The target is UPF0235 protein ENG10_03385 from a Candidatus Bathyarchaeota archaeon.

Target sequence: MKNSECAVSIKETKEGTIIKVYVKPKSKRFSIKFENNEIIVHCTEPPIKGRANREIEKKLSKIFKVKTIILSGHSSQHKYILIQGLSFEKVKHVLSNFESKGRTVSS

Starting nanobody, numbered sequentially along the chain: QVQLVESGGGLVQAGGSLTLSCVASGRTFSIRPVGWFRQAPGKEREFVAAINPFGDDTNYADSVKGRFTISRDDAKNTVYLQMNSLKPEETAVYYCAAQKLGLGPFTLSTVAYWGQGTQVTVSS

Structure prediction before any mutation:
Amino acid sequence: MKNSECAVSIKETKEGTIIKVYVKPKSKRFSIKFENNEIIVHCTEPPIKGRANREIEKKLSKIFKVKTIILSGHSSQHKYILIQGLSFEKVKHVLSNFESKGRTVSS
Amino acid sequence: QVQLVESGGGLVQAGGSLTLSCVASGRTFSIRPVGWFRQAPGKEREFVAAINPFGDDTNYADSVKGRFTISRDDAKNTVYLQMNSLKPEETAVYYCAAQKLGLGPFTLSTVAYWGQGTQVTVSS
């Protein structure tokens, strides 16, 4: 993952690190991809009654091993998500490892 | 808890400029949407501008678009409102506001914390 991609989509705060993601719901599997300076999250649930949002928070919390919270964009494909308590460098490292292994998080 | 303190208000001639500042204390400022409302005498408090925690999404009332600019500096726990080309009808008390966590649009009903306000008076 390039440094320029991190600068556009990842911001460290005192409470943890915020990532800006684009969500593609109703995908075959949960996955994270990096394209055109965007973090793309594929989730399996439809975008109704908060189902996609709950899946995203659950799966990302497992990936980062900390609580994650959607801060804004609950009804939008563009979402801003807090990775609680983790630094920019730690979040970048985890995302890079996940991408390079092509892994998905199963429920 | 978040405490908000506004400054930078005052008297200015129509067509002039002012910069309002809002200094926050407390832990969660950097992950909250923050913004400005204003209230003229005898009127309801109305939305002026907001900025998201990431800093890349700003929203403005139609009446101030192109003239006002909101920004934030999370290292200083400060929100700014640059007001240019001020009009007499913009005379009001300006309030800094921080939104409840995890909520949608930035509205009066979703504000968690208010500042005490700073008076802006625009003379003709």

All structures and effects described here are computed predictions, and nothing has been measured.

## Variant 1: F54Y

In the starting design, the first reference, CDR2 residue Phe54 lies against target Val8, Ser9, Ile10, Lys11, Ile18 and Tyr80, and its backbone hydrogen-bonds to Lys11. F54Y is predicted to be deleterious. The model finds no reliable binding mode, perhaps because the added hydroxyl suits this largely nonpolar patch poorly.

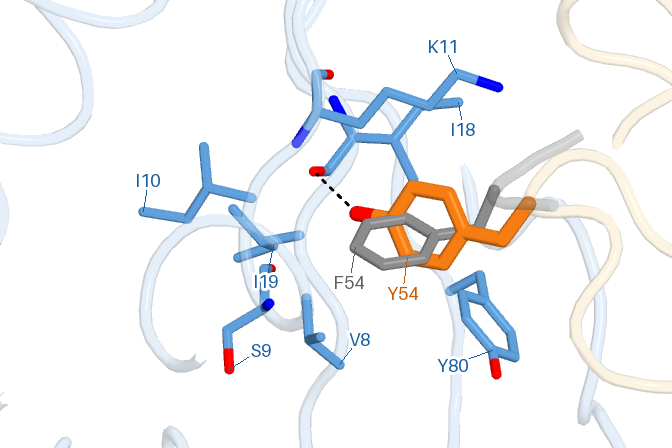
F54Y near target Val8 to Lys11, Ile18 and Tyr80, with the old side chain gray, the new one orange and target residues blue. Dashes in these pictures mark polar contacts in a single prediction; the text goes by what most predictions agree on, which may be fewer bonds.

## Variant 2: S30L

Ser30, in CDR1, rests against target Thr13. Replacing it with leucine is expected to hurt badly, and the nanobody's placement becomes uncertain. A greasy side chain may be a poor match beside the target's charged Lys14–Glu15 loop.

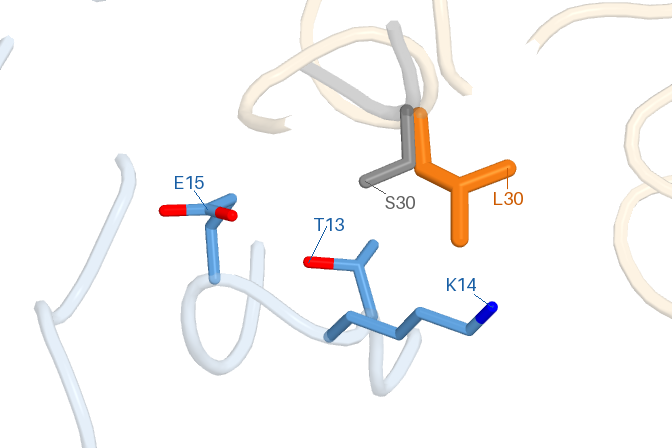
S30L beside target Thr13, Lys14 and Glu15.

## Variant 3: S30A+F54W

This variant removes the hydroxyl from Ser30, next to target Thr13, and enlarges the Phe54 ring that sits on Ile18 and Tyr80. It is predicted to bind much worse. No dependable complex emerges, and either mutation could be responsible.

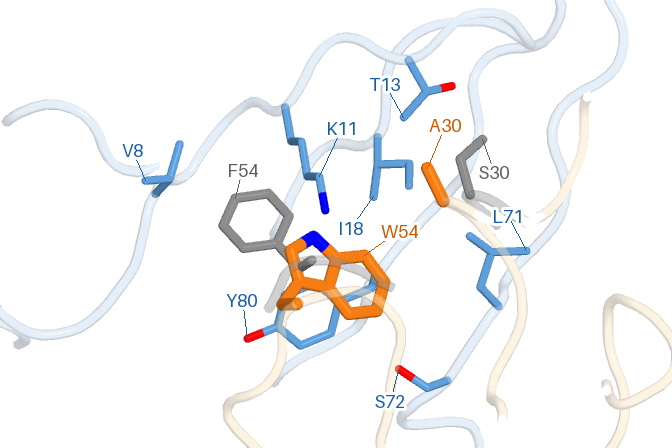
S30A+F54W with target Val8, Lys11, Thr13, Ile18, Leu71 and Tyr80.

## Variant 4: S30I+G102D

Ser30, the partner of target Thr13, becomes isoleucine, while CDR3 residue Gly102, which grazes target Ile70, Leu71 and His74, becomes aspartate. The pair is predicted to be strongly deleterious, leaving the binding mode unresolved. Isoleucine may share leucine's problem at position 30, but its effect cannot be separated from that of G102D.

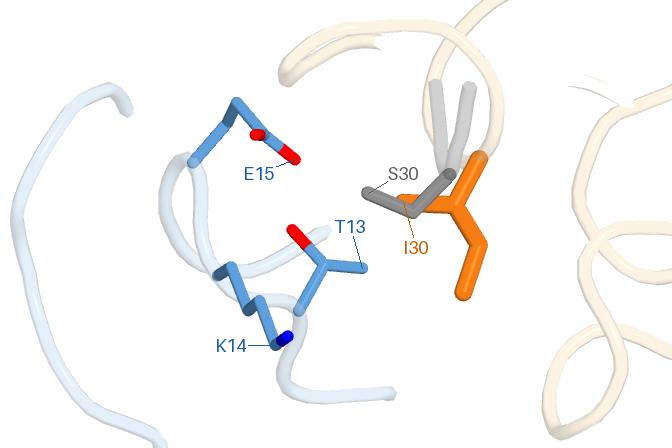
S30I beside target Thr13, Lys14 and Glu15.

## Variant 5: G55N

Gly55 in CDR2 makes only glancing contact with target Lys11. Asparagine here is expected to hurt considerably, and the model cannot place the nanobody with confidence. So light a contact does not explain this; possibly the loop needs glycine's backbone freedom between Phe54 and Asp56.

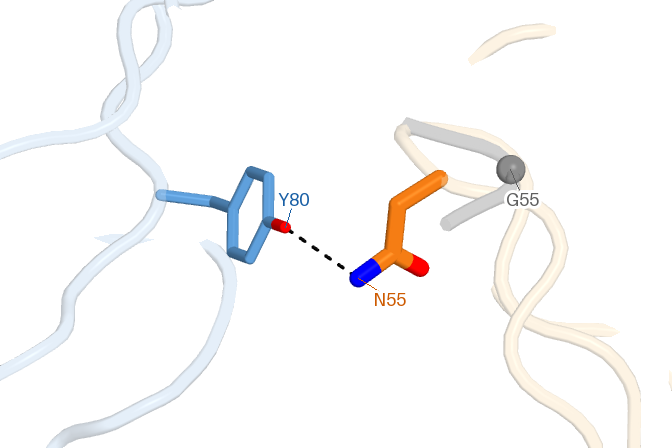
G55N near target Tyr80.

## Variant 6: D56T

Asp56 of CDR2 forms a salt bridge with target Lys20, and both hydrogen-bonds to and leans on Tyr80. The threonine variant is predicted to bind far worse, with no trustworthy geometry. Threonine can still hydrogen-bond but is uncharged, so losing the salt bridge is a likely cause.

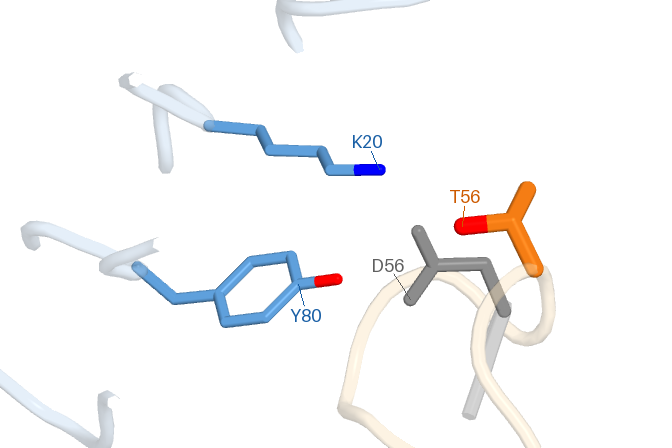
D56T with target Lys20 and Tyr80.

## Variant 7: L103F

Leu103 in CDR3 just brushes target Leu71. L103F is predicted to be neutral and is not kept. The ring skims Leu71 and His74, and framework Arg72 is no longer close to the like-charged target Lys11. Position 103 seems too peripheral for the larger side chain to matter.

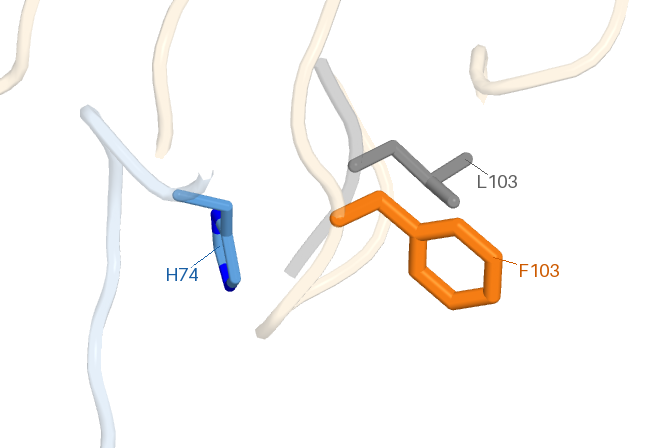
L103F near target His74.

## Variant 8: F54L

Leucine replaces the Phe54 ring that covers target Val8 to Lys11, Ile18 and Tyr80. The mutation is expected to hurt, and it yields no convincing arrangement of the chains. Hydrophobicity alone appears insufficient here, as leucine lacks the broad, flat face of phenylalanine.

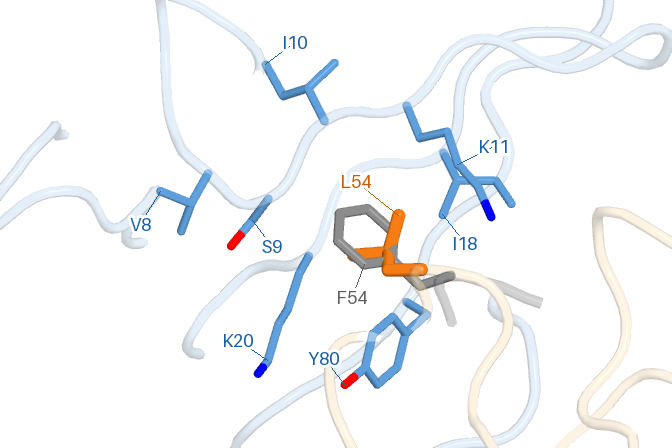
F54L with target Val8 to Lys11, Ile18, Lys20 and Tyr80.

## Variant 9: G102L

Gly102, lightly touching target Ile70, Leu71 and His74, now changes on its own. Leucine is predicted to be highly deleterious, and the docking is unreliable. Aspartate here also belonged to a poorly faring variant, so any sizeable side chain may crowd the target or distort CDR3.

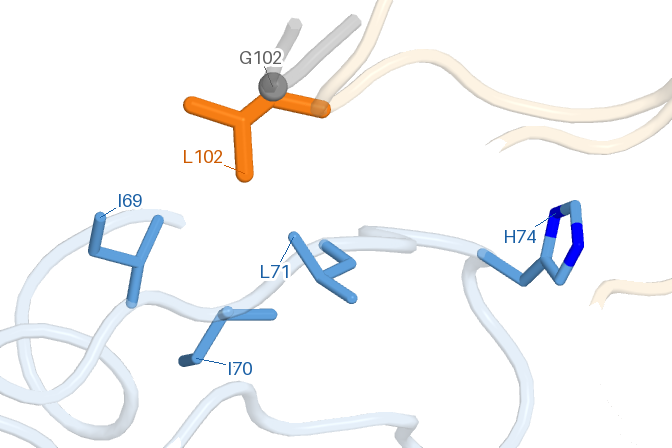
G102L with target Ile69, Ile70, Leu71 and His74.

## Variant 10: S30W

Tryptophan takes the place of Ser30 against target Thr13. This variant is predicted to bind much worse and settles into no clear orientation. As with leucine, a large, mostly nonpolar group probably has little to offer the neighboring polar loop.

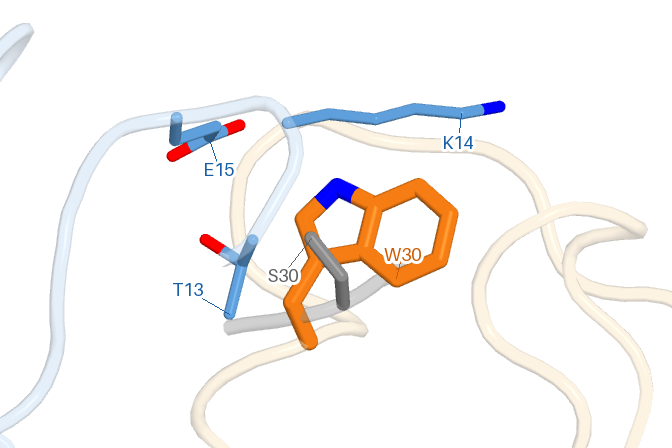
S30W beside target Thr13, Lys14 and Glu15.

## Variant 11: T28A+S30A

Alanines replace CDR1 residues Thr28, at the edge of target Glu15, and Ser30, on Thr13. Together they are expected to hurt, and the modelled complex is too uncertain to read. Both remove a hydroxyl from a polar region, though neither is tested alone.

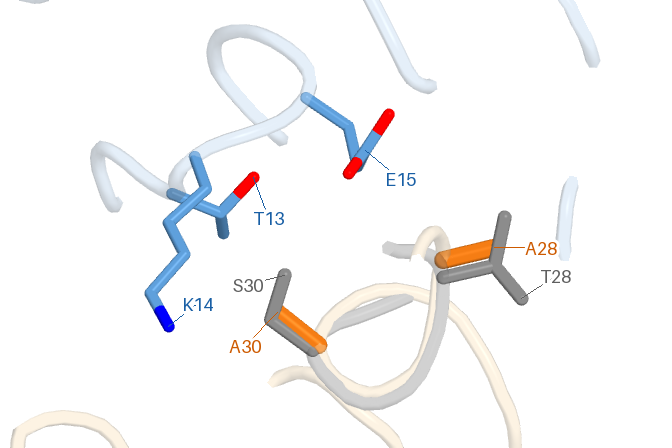
T28A+S30A with target Thr13, Lys14 and Glu15.

## Variant 12: S30D

Ser30, in contact with target Thr13, becomes a negatively charged aspartate. S30D is predicted to be beneficial and becomes the reference. Asp30 keeps the Thr13 contact, also rests against Lys14, and hydrogen-bonds to that lysine's backbone. These gains apparently outweigh the like charge of nearby target Glu15. A small polar group that can engage the loop would explain why aspartate is favored over the nonpolar replacements.

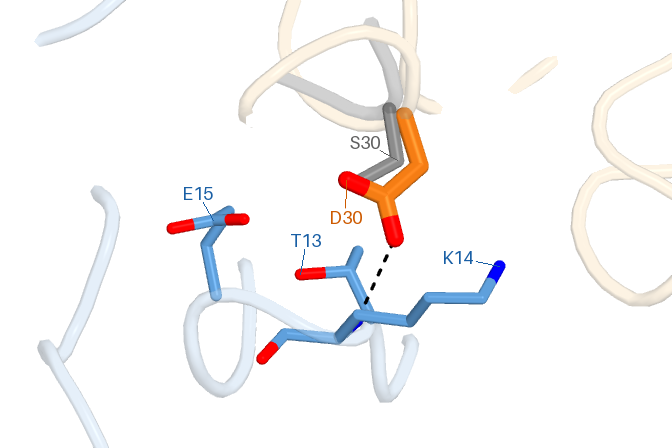
S30D beside target Thr13, Lys14 and Glu15.

## Variant 13: F54W+D56L

In the new reference, Phe54 touches target Lys20 as well as its earlier neighbors, and Asp56 still engages Lys20 and Tyr80. Changing them to tryptophan and leucine is predicted to be severely deleterious, with no credible binding mode. Leucine can make neither the salt bridge nor the hydrogen bond, and tryptophan may be too large, but their shares are unknown.

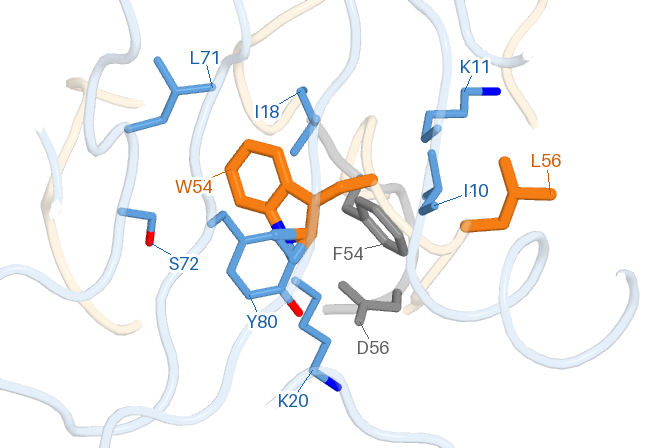
F54W+D56L with target Ile10, Lys11, Ile18, Lys20, Leu71 and Tyr80.

## Variant 14: L101P

Leu101 in CDR3 has no lasting contact with the target. Proline is expected to help, and the reference is now S30D+L101P. Pro101 only grazes target Leu71, while the nanobody's Asp30 gains a salt bridge with target Lys14. The benefit may be indirect, with proline restricting CDR3 to a shape that seats the whole nanobody better.

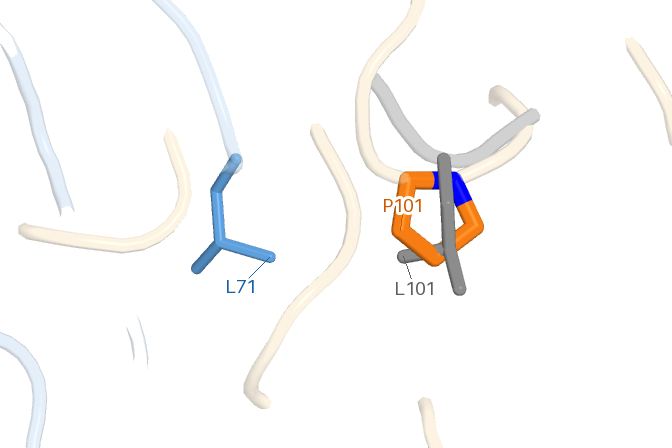
L101P near target Leu71.

## Variant 15: L108P

Leu108, further along CDR3, also lacks a consistent target partner. With proline there, the nanobody is predicted to bind about as well as the reference, which stays unchanged. Pro108 likewise remains off the interface, consistent with the neutral result.

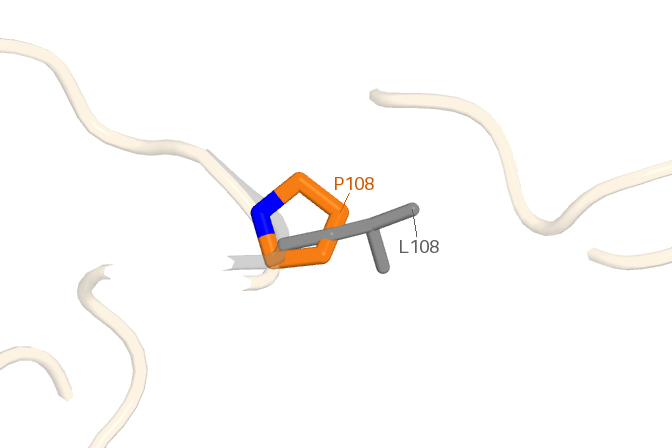
L108P, with no target residue close enough to be drawn.

## Variant 16: F54Y

F54Y returns, this time in the S30D+L101P background, where Phe54 contacts target Val8 to Lys11, Ile18, Lys20 and Tyr80. It is predicted to bind far worse. Tyr54 hydrogen-bonds to the backbone of Val8, Ser9 and Ile10 and retains the backbone bond to Lys11, but it no longer packs against Val8 or Ile10. The new bonds may not repay the lost packing and the cost of taking a hydroxyl out of water.

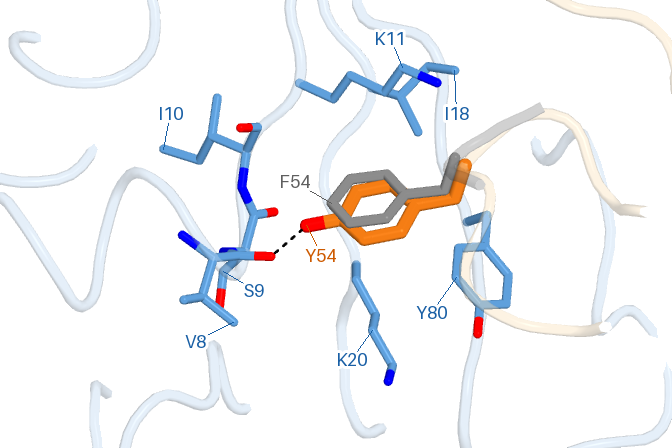
F54Y with target Val8 to Lys11, Ile18, Lys20 and Tyr80.

## Variant 17: R27K+P33N

Both mutations are in CDR1. Arg27, which formed a salt bridge with target Glu15 in the starting design, only brushes it in the reference, and Pro33 has no stable target contact. The combination is predicted to be strongly beneficial and becomes the reference.

Lys27 makes no persistent contact, whereas Asn33 hydrogen-bonds to the backbone of target Leu71. The nanobody's Pro53 now lies against Leu71, and Gly102 trades a backbone hydrogen bond with Leu71 for one with target His74. Asp30 loses its packing against target Lys14 but keeps its polar bonds. Asparagine offers a hydrogen-bonding amide that proline lacks, which plausibly suits the exposed backbone of a strand, although neither mutation is isolated.

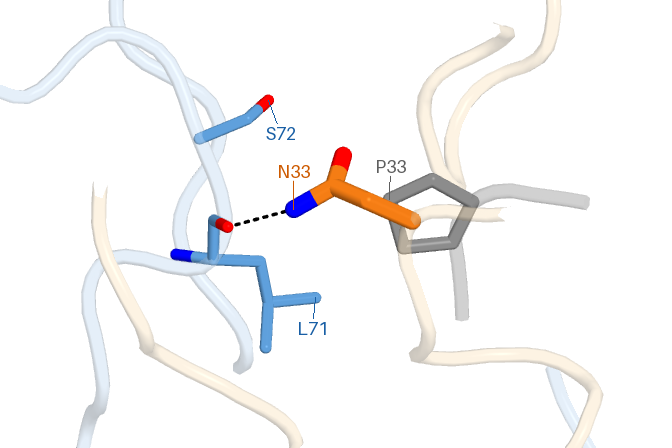
P33N with target Leu71 and Ser72.

## Variant 18: F54H

Histidine replaces Phe54, which still spans target Val8 to Lys11, Ile18, Lys20 and Tyr80. The change is expected to hurt greatly and is dropped. His54 retains packing with only Lys11 and Tyr80, and the backbone hydrogen bond to Lys11 is gone. The smaller, more polar ring probably cannot cover the patch as phenylalanine does.

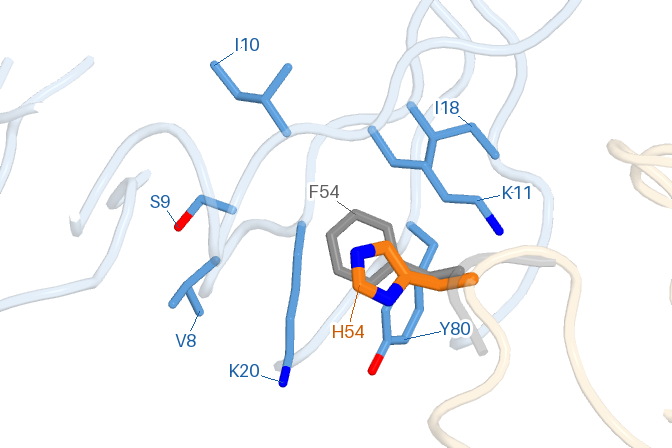
F54H with target Val8 to Lys11, Ile18, Lys20 and Tyr80.

## Final design

The best design is R27K+S30D+P33N+L101P. Its interface is modelled with confidence, and it is predicted to bind far better than the starting nanobody.

Final sequence: QVQLVESGGGLVQAGGSLTLSCVASGKTFDIRNVGWFRQAPGKEREFVAAINPFGDDTNYADSVKGRFTISRDDAKNTVYLQMNSLKPEETAVYYCAAQKPGLGPFTLSTVAYWGQGTQVTVSS

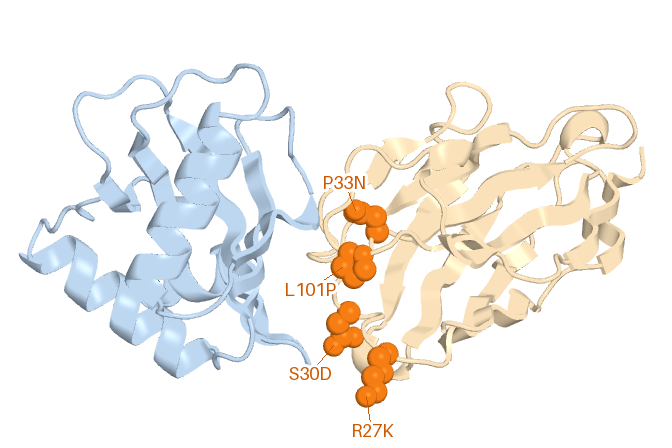
The final complex, with the target pale blue, the nanobody pale orange and side chains that differ from the start as orange spheres.

## What the predictions favor

In CDR2, the predictions favor phenylalanine at 54, covering the target patch around Ile10, Ile18 and Tyr80. Every variant with a smaller, larger or more polar residue there fares worse. They also favor glycine at 55 and a carboxylate at 56 to meet target Lys20 and Tyr80.

In CDR1, position 30 prefers aspartate, which engages both the backbone and the charge of target Lys14; nonpolar residues are best avoided there. Asn33, introduced together with Lys27, supplies a hydrogen bond to the backbone of target Leu71. Unmutated residues also carry the interface: Ile31 rests on target Glu15, Leu71 and Leu82, Pro53 contacts Lys11 and Leu71, and framework Asp74 forms a salt bridge with Lys11.

In CDR3, the predictions favor proline at 101 and glycine at 102, whose backbone bonds to target His74 and where added bulk appears costly. The mutations tried at 103 and 108, at or beyond the rim of the interface, make little predicted difference.